Side-chain swaps in a minibinder against a Frondihabitans methyltransferase

The surface covered by the binder spans short strands, the adjoining loops and parts of nearby helices, and mixes nonpolar side chains with charged ones. It belongs to methylated-DNA--protein-cysteine methyltransferase, a DNA repair protein, from an unclassified Frondihabitans. All structures and changes in binding described here are computed, and none is measured.

Target sequence: MQKTRLFPTSFVRHDSPVGALGIHTRSGSIIRVDIARGGVLPGEGLDDCPTALHDEARRQFDDYFAGKRDRFDLPLLQIGTPFQDEVWGALLRVACGETISYGELGHRVGRENGARAVGGAISANRIAILIPCHRVVGSDGRITGYTPGEGIETKRWLLRHEQEAFA

Starting minibinder, 82 residues: ELEIEFRRERGRDDRGRRDFTRYIAELERNGDGEGESIRANLQFAPRSPEEILEDLLAVAAENLSDDEVDAFRERFREFIRQ

Backbone model:
Amino acid sequence: MQKTRLFPTSFVRHDSPVGALGIHTRSGSIIRVDIARGGVLPGEGLDDCPTALHDEARRQFDDYFAGKRDRFDLPLLQIGTPFQDEVWGALLRVACGETISYGELGHRVGRENGARAVGGAISANRIAILIPCHRVVGSDGRITGYTPGEGIETKRWLLRHEQEAFA
Amino acid sequence: ELEIEFRRERGRDDRGRRDFTRYIAELERNGDGEGESIRANLQFAPRSPEEILEDLLAVAAENLSDDEVDAFRERFREFIRQ
């Protein structure tokens, strides 16, 4: 066996205006944020195992939903292909209250006709809200998809919140 | 024969208000033709180099021998001292 360590995952449930959030951590980074759909979180049945990082994440989420915080200072860790990583990194540059089109995001990561490929990378994001894939919209401003939570309704809520709570 | 490379990327959001830092570890094994990328996207926060190293290892170490973990740690510490 070549493995030298096992790094366990810890989980907490946190209520929010968009439904319960499932916040998963490993070692000192957030590795996943789920949003409940129909009141159900992926991993329902796990016992809460809060850490100091969970406490800080909960505090920052509360501040965000209360309109007191427009950006997160939390350690994130997500593994993907080099292309996925470029897309997720570019998303961190899109500020709260702003949006970007799939095509423009493709351009920023060096992919001129990359809207479809960008959409794939966005759907692969496991860290909802903190990696702000909800800020990507069609070139005409249309909201065309969102996997977490109640789908497009959750995305629309987050965008409206970001435009209105910080004005 | 594990090749280990680290990069550090700074960025700013579109409003230019806050920097964030990403630490990227790229691992590649000769002989099997497969490479591995381990990436961490860290927003600005007061974090020590050792905390960042342990986060990167949290993913990488499951596929590394003890000697390879030691090499990973030494290469990261060398990288950060620059």

Each candidate is made from the best design so far, the incumbent, and compared with it. Swaps are carried forward only when a candidate becomes the incumbent. Residues belong to the binder unless identified as the target's.

Candidate 1 combines R39D in the third strand with D66N in the second helix. The starting design has no reliable placement on the target, so neither old residue has assignable contacts. The candidate ranks lower. Its placement is also uncertain, which leaves the result without a structural explanation.

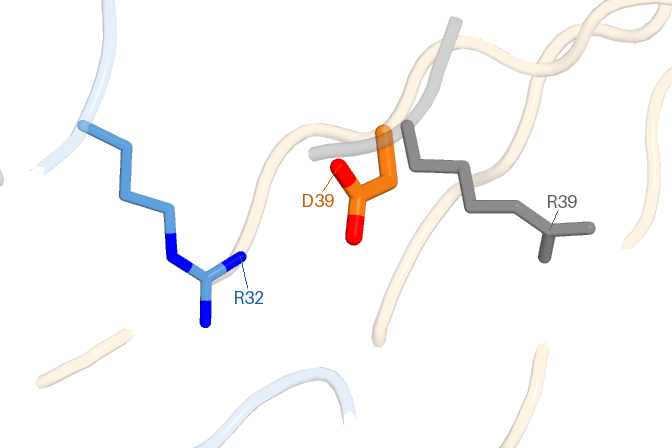
Overlay of R39D near target R32, with the old side chain gray, the new one orange and the target's residues blue. Dashes in these pictures mark polar contacts in a single prediction; the text counts only contacts that most of the models share.

Candidate 2 shortens an acidic loop residue with E62D, again with no known contacts beforehand. The swap is predicted to be harmless but brings no gain, and the starting design stays. The binder still has no dependable position.

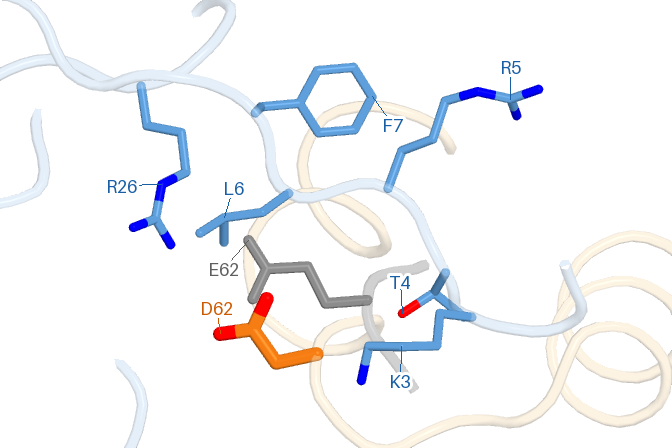
E62D with target K3, T4, R5, L6, F7 and R26.

Candidate 3 carries A40L in the third strand, where the alanine's partners are likewise unknown. Predicted affinity rises sharply, and this becomes the incumbent. The binder now takes a definite position, with L40 against target L77. Leucine reaches farther than alanine and probably supplies a hydrophobic anchor that locates the strand.

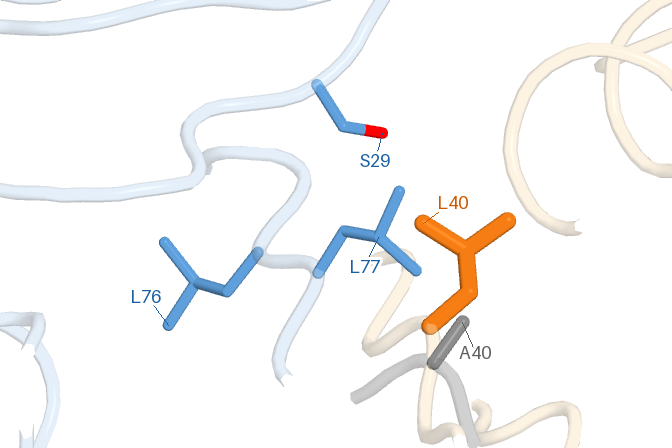
A40L with target S29, L76 and L77.

Candidate 4 introduces R17Y. This loop arginine forms a salt bridge with target D70 and lies against target R71 despite their like charges. The modelled interaction gets weaker. Y17 finds no lasting partner, while R15 comes close to the positive charge of target R71. Losing the ion pair without escaping the repulsion is a plausible cause.

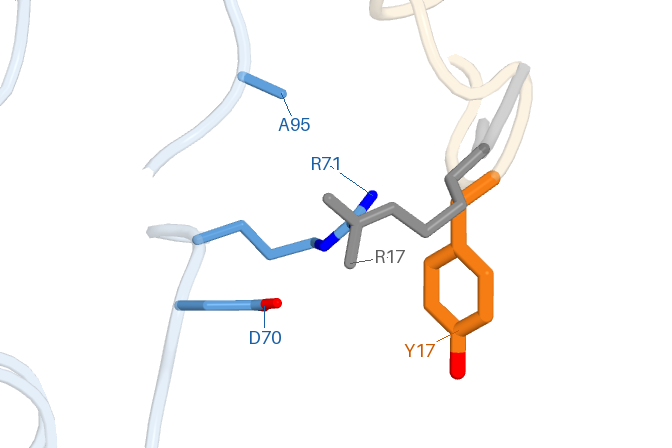
R17Y with target D70, R71 and A95.

Candidate 5 pairs L42F, at the end of the third strand, with Q43M in the following loop. L42 grazes target P75, and Q43 rests on target D73. The pair is predicted to destabilize the complex. F42 meets target P75, M43 contacts target L76 and L92 and makes a backbone hydrogen bond with the former, and R18 gains a salt bridge with target D73. At the strand's other end, however, E36 leaves target I79 and S37 loses its backbone bond to target G80. Local packing may come at the expense of strand alignment, although neither swap is isolated.

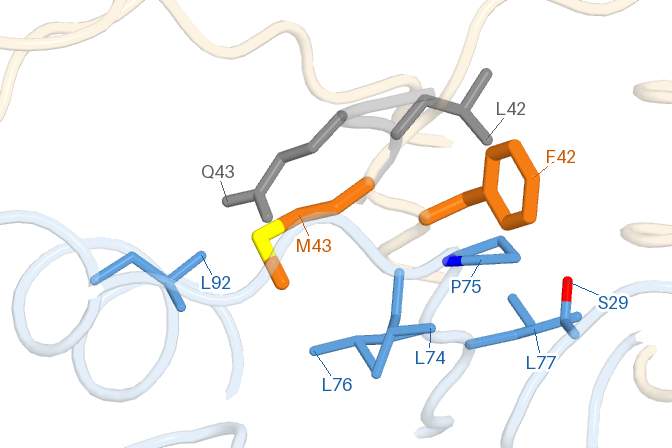
Overlay of L42F and Q43M with target P75, L76, L77 and L92.

Candidate 6 makes the swap R39Q. The arginine pairs through its backbone with target Q78 and engages target D85 by packing, a hydrogen bond and a salt bridge. The swap is predicted to be helpful and is carried forward. Q39 keeps the backbone pairing and lies against target D85 and W88, while R22 in the second strand takes over the salt bridge. A neutral residue may let R22 serve the aspartate without a competing positive charge. An aspartate at 39 could repel target D85, but candidate 1, with its second swap and uncertain placement, cannot establish that.

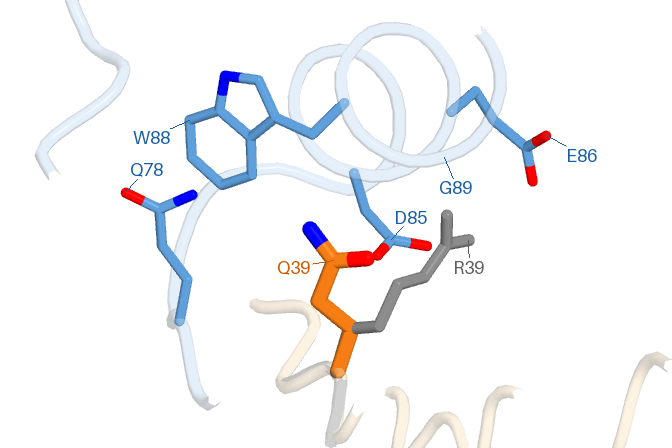
R39Q with target Q78, D85 and W88.

Candidate 7 brings together G11M in the first strand and D55A and A58S in the first helix. G11 hardly reaches target R93; D55 hydrogen-bonds to target S27, S29 and the backbone of G28; A58 contacts target F7 and R26. The candidate ranks higher and becomes the incumbent. M11 now leans on target R93, D14 gains a salt bridge with that arginine, and R47 hydrogen-bonds to target S29. A55 makes only glancing contact, and S58 keeps the alanine's partners. Better engagement of target R93 or removal of a partly buried carboxylate could contribute, but this comparison cannot divide the credit.

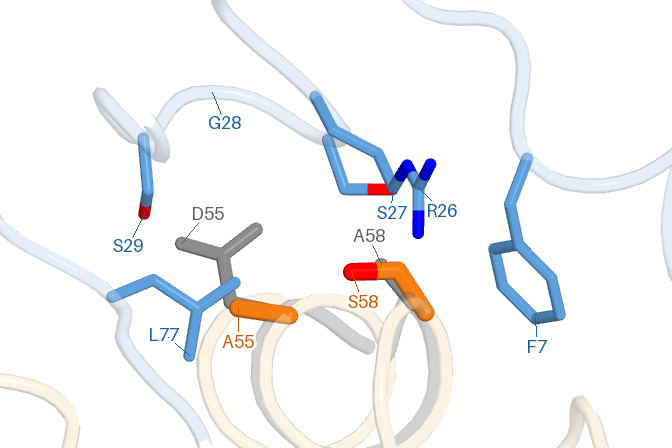
D55A and A58S with target F7, R26, S27, G28, S29 and L77.

Candidate 8 has R12K in the first strand, where the arginine's backbone hydrogen-bonds to target R93. Predicted affinity falls steeply, and the binder can no longer be placed reliably. Lysine preserves both charge and backbone, so the contacts do not explain this. The arginine side chain might support the binder's own fold.

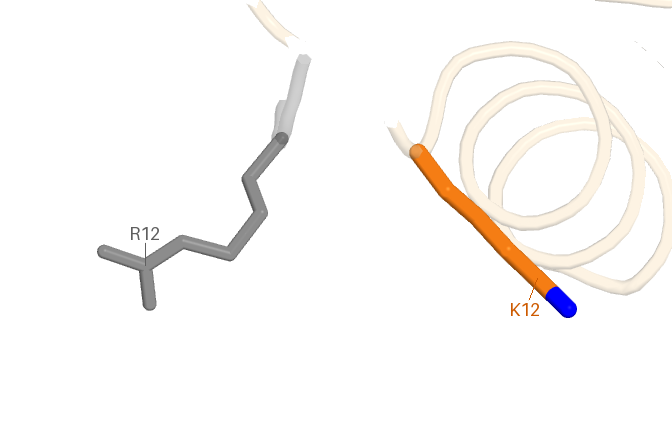
Overlay of R12K, with no target residue near enough to be drawn.

Candidate 9 joins D14E with L42F. Loop residue D14 shares a backbone hydrogen bond with target R93, packs against it, and forms salt bridges with target R93 and R108; L42 rests on target P75. The combination is predicted to be very harmful. E14 keeps the backbone bond and the bridge to target R108, but loses the packing and bridge with target R93. R12 also releases that arginine, and R47 leaves target P75, which F42 still touches. The longer acid may fit poorly between the arginines, though phenylalanine at 42, also present in candidate 5, could share the blame.

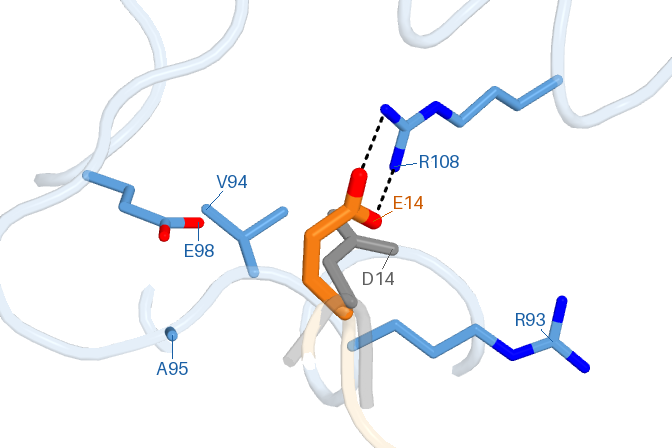
D14E with target R93, V94, A95, E98 and R108.

Candidate 10 contains R47T, L57V and N63V. Loop residue R47 hydrogen-bonds to target G28 and S29 and touches target P75, helical L57 brushes target F7, and loop residue N63 has no regular partner. Predicted affinity is about unchanged, so the incumbent stays. T47 disengages, whereas V57 settles on target F7 and V63 on target I79. The added nonpolar contact may offset the lost hydrogen bonds, or both may matter little.

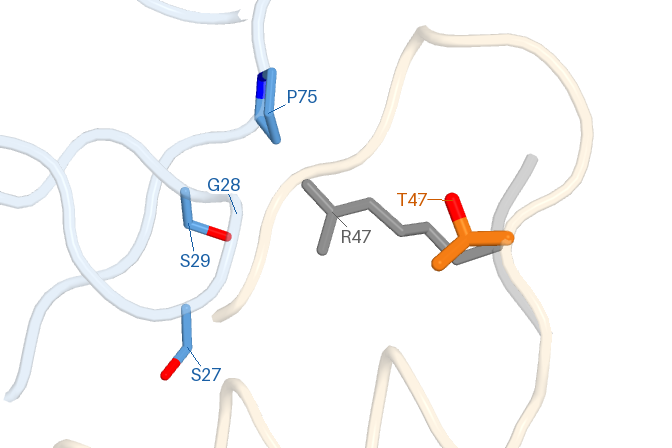
R47T with target S27, G28, S29 and P75.

Candidate 11 applies R22H and S37I. R22 forms a salt bridge with target D85, while S37, in the third strand, hydrogen-bonds to the same aspartate, touches target P82 and pairs with the backbone of target G80. The candidate ranks far lower, and no trustworthy placement remains. Histidine is shorter than arginine and mostly neutral, and isoleucine replaces a small hydroxyl-bearing side chain with a bulky nonpolar one. Either could disrupt the polar network around target D85.

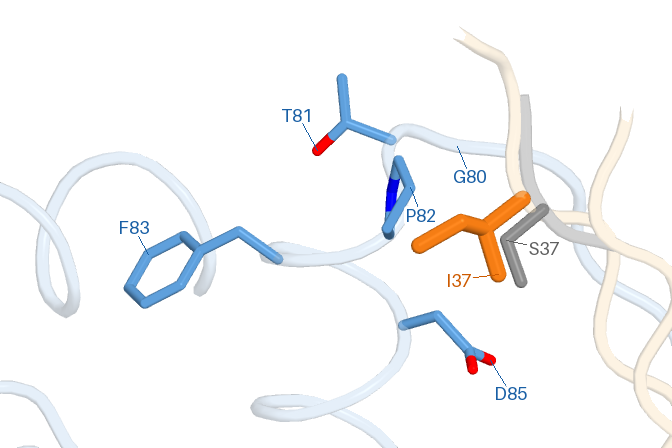
Overlay of S37I with target G80, T81, P82, F83 and D85.

Candidate 12 restores glycine with M11G, removing a side chain that lies on target R93. The modelled interaction is about as strong as before, and the incumbent keeps M11. G11 has no stable contact and D14 loses its salt bridge with target R93, while R47 releases target S29 and Q39 regains target W88. The gain in candidate 7 therefore probably owes more to the helix swaps. Loss of that salt bridge alone also seems insufficient to explain candidate 9.

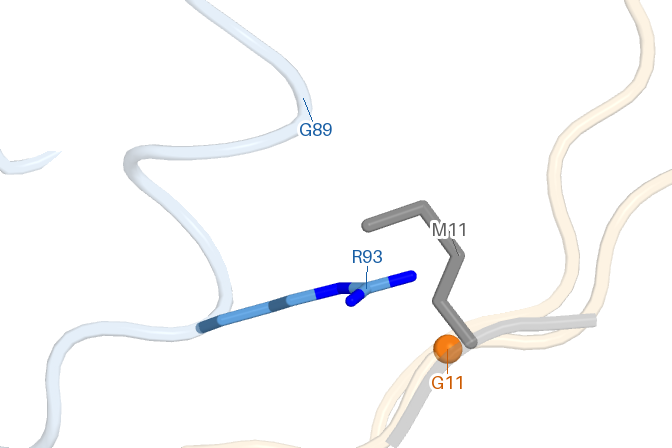
M11G with target G89 and R93.

Candidate 13 combines R18Q, N41A and F44G. Loop residue R18 bonds to the backbone of target F72, near the like charge of target R71. Strand residue N41 pairs with the backbone of target L76 and touches target L92, and loop residue F44 meets target D73 through packing and a backbone hydrogen bond. The candidate ranks about level with the incumbent and is not adopted. Q18 retains the bond to target F72, but A41 pairs with target Q78 instead and leaves target L92, and G44 only skims target L74 and P75. Relief of repulsion may be cancelled by the altered strand pairing.

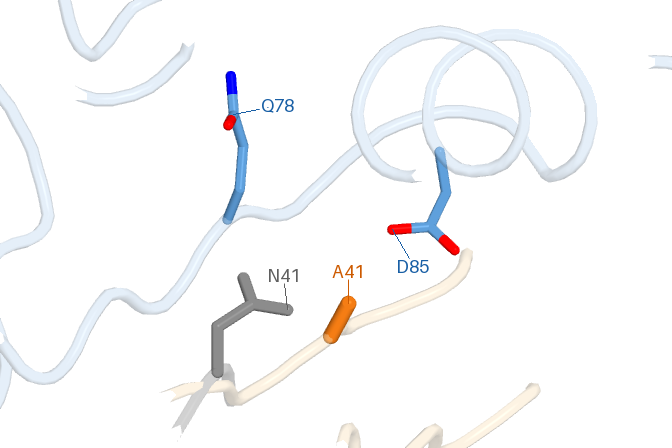
Overlay of N41A with target Q78 and D85.

Candidate 14 carries F44G alone, at the phenylalanine that lies against target D73. The swap is predicted to stabilize the complex and enters the incumbent. G44 preserves the backbone hydrogen bond to that aspartate. An aromatic ring is a poor cover for a carboxylate, and glycine may also let the loop turn more easily. The other swaps in candidate 13 apparently mask this benefit.

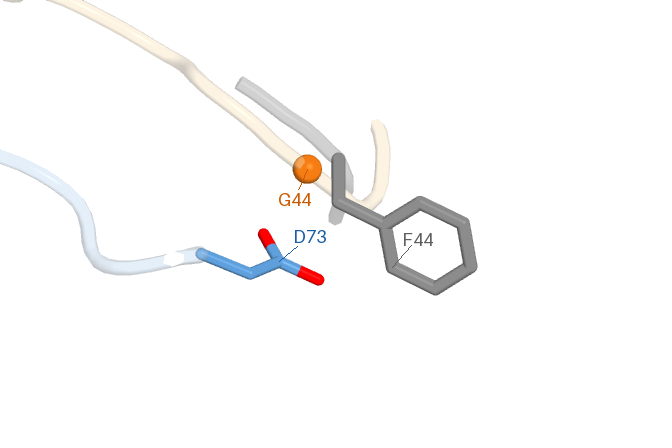
F44G with target D73.

Candidate 15 pairs R18Q with Q43G. In this incumbent, R18 presses against target R71, bonds to the backbone of target F72 and forms a salt bridge with target D73, which Q43 also touches. The modelled interaction gets stronger, and both swaps are kept. Q18 gives up the salt bridge but holds its other contacts without repulsion, while G43 scarcely reaches target D73. Elsewhere, M11 meets target L92, E36 meets target I79, and the backbone of R17 bonds to target R71. Charge relief and loop flexibility are both plausible reasons. With R18Q tolerated here, N41A becomes the likelier liability in candidate 13.

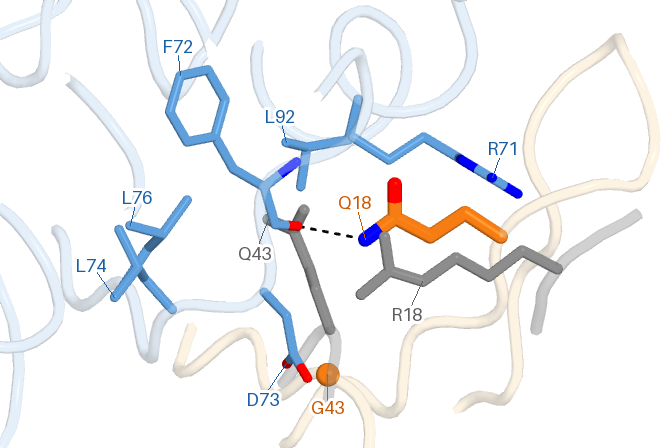
R18Q and Q43G with target R71, F72, D73, L74, L76 and L92.

Candidate 16 alters the middle of the third strand with Q39R, L40A and N41V. Q39 and N41 pair with the backbones of target Q78 and L76 and touch target D85 and L92, respectively, while L40 sits on target L77. Predicted affinity falls greatly, and the binder loses its defined position. Two of these swaps undo changes that individually ranked higher, and removal of the leucine anchor is a likely cause. The effect of N41V cannot be separated.

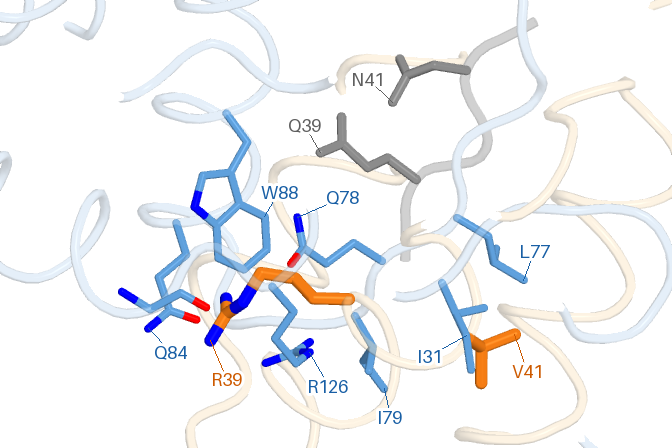
Overlay of Q39R and N41V with target L77, Q78, I79, Q84 and W88.

The best design overall is candidate 15, which carries G11M, R18Q, R39Q, A40L, Q43G, F44G, D55A and A58S. It ranks far higher than the start, and its interface is predicted with confidence.

Final sequence: ELEIEFRRERMRDDRGRQDFTRYIAELERNGDGEGESIQLNLGGAPRSPEEILEALLSVAAENLSDDEVDAFRERFREFIRQ

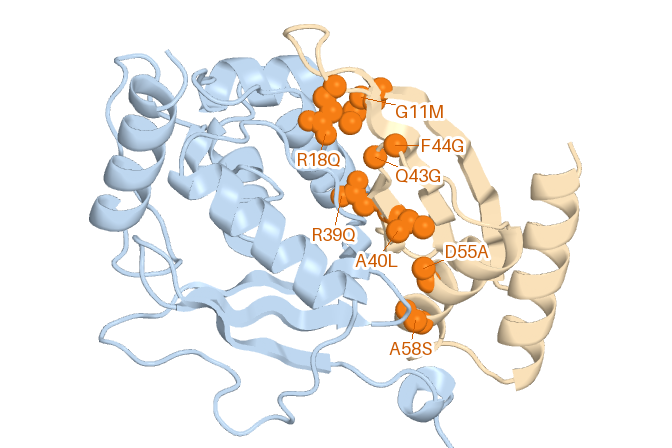
The whole final complex, with the target pale blue, the binder pale orange and the side chains that differ from the start as orange spheres.

The predictions favor a binder whose third strand runs along the target's L76 to G80 segment, with backbone hydrogen bonds from positions 37, 39 and 41. The clearest side-chain preferences are leucine at 40, against target L77, and neutral glutamine at 39, beside target D85. Small polar serine at 37 and asparagine at 41 are worth retaining, although their support comes from combined swaps. Near target R71 and D73, the predictions favor glycine at 44 and, as a pair, glycine at 43 and glutamine at 18. Alanine at 55 and serine at 58 appear jointly to suit the patch around target F7 and R26 to S29. Aspartate at 14 complements target R93 and R108, whereas methionine at 11 seems optional.

The predictions also favor keeping arginine at 12 and 17, and possibly at 22, even though the final model shows no direct contact for R12 or R22 and no salt bridge for R17. They argue against shrinking position 40 to alanine, and against the combinations that put phenylalanine at 42, a longer acid at 14 or a bulky hydrophobe at 37. On this surface, added packing is not expected to pay when it disturbs the backbone pairing of the strand.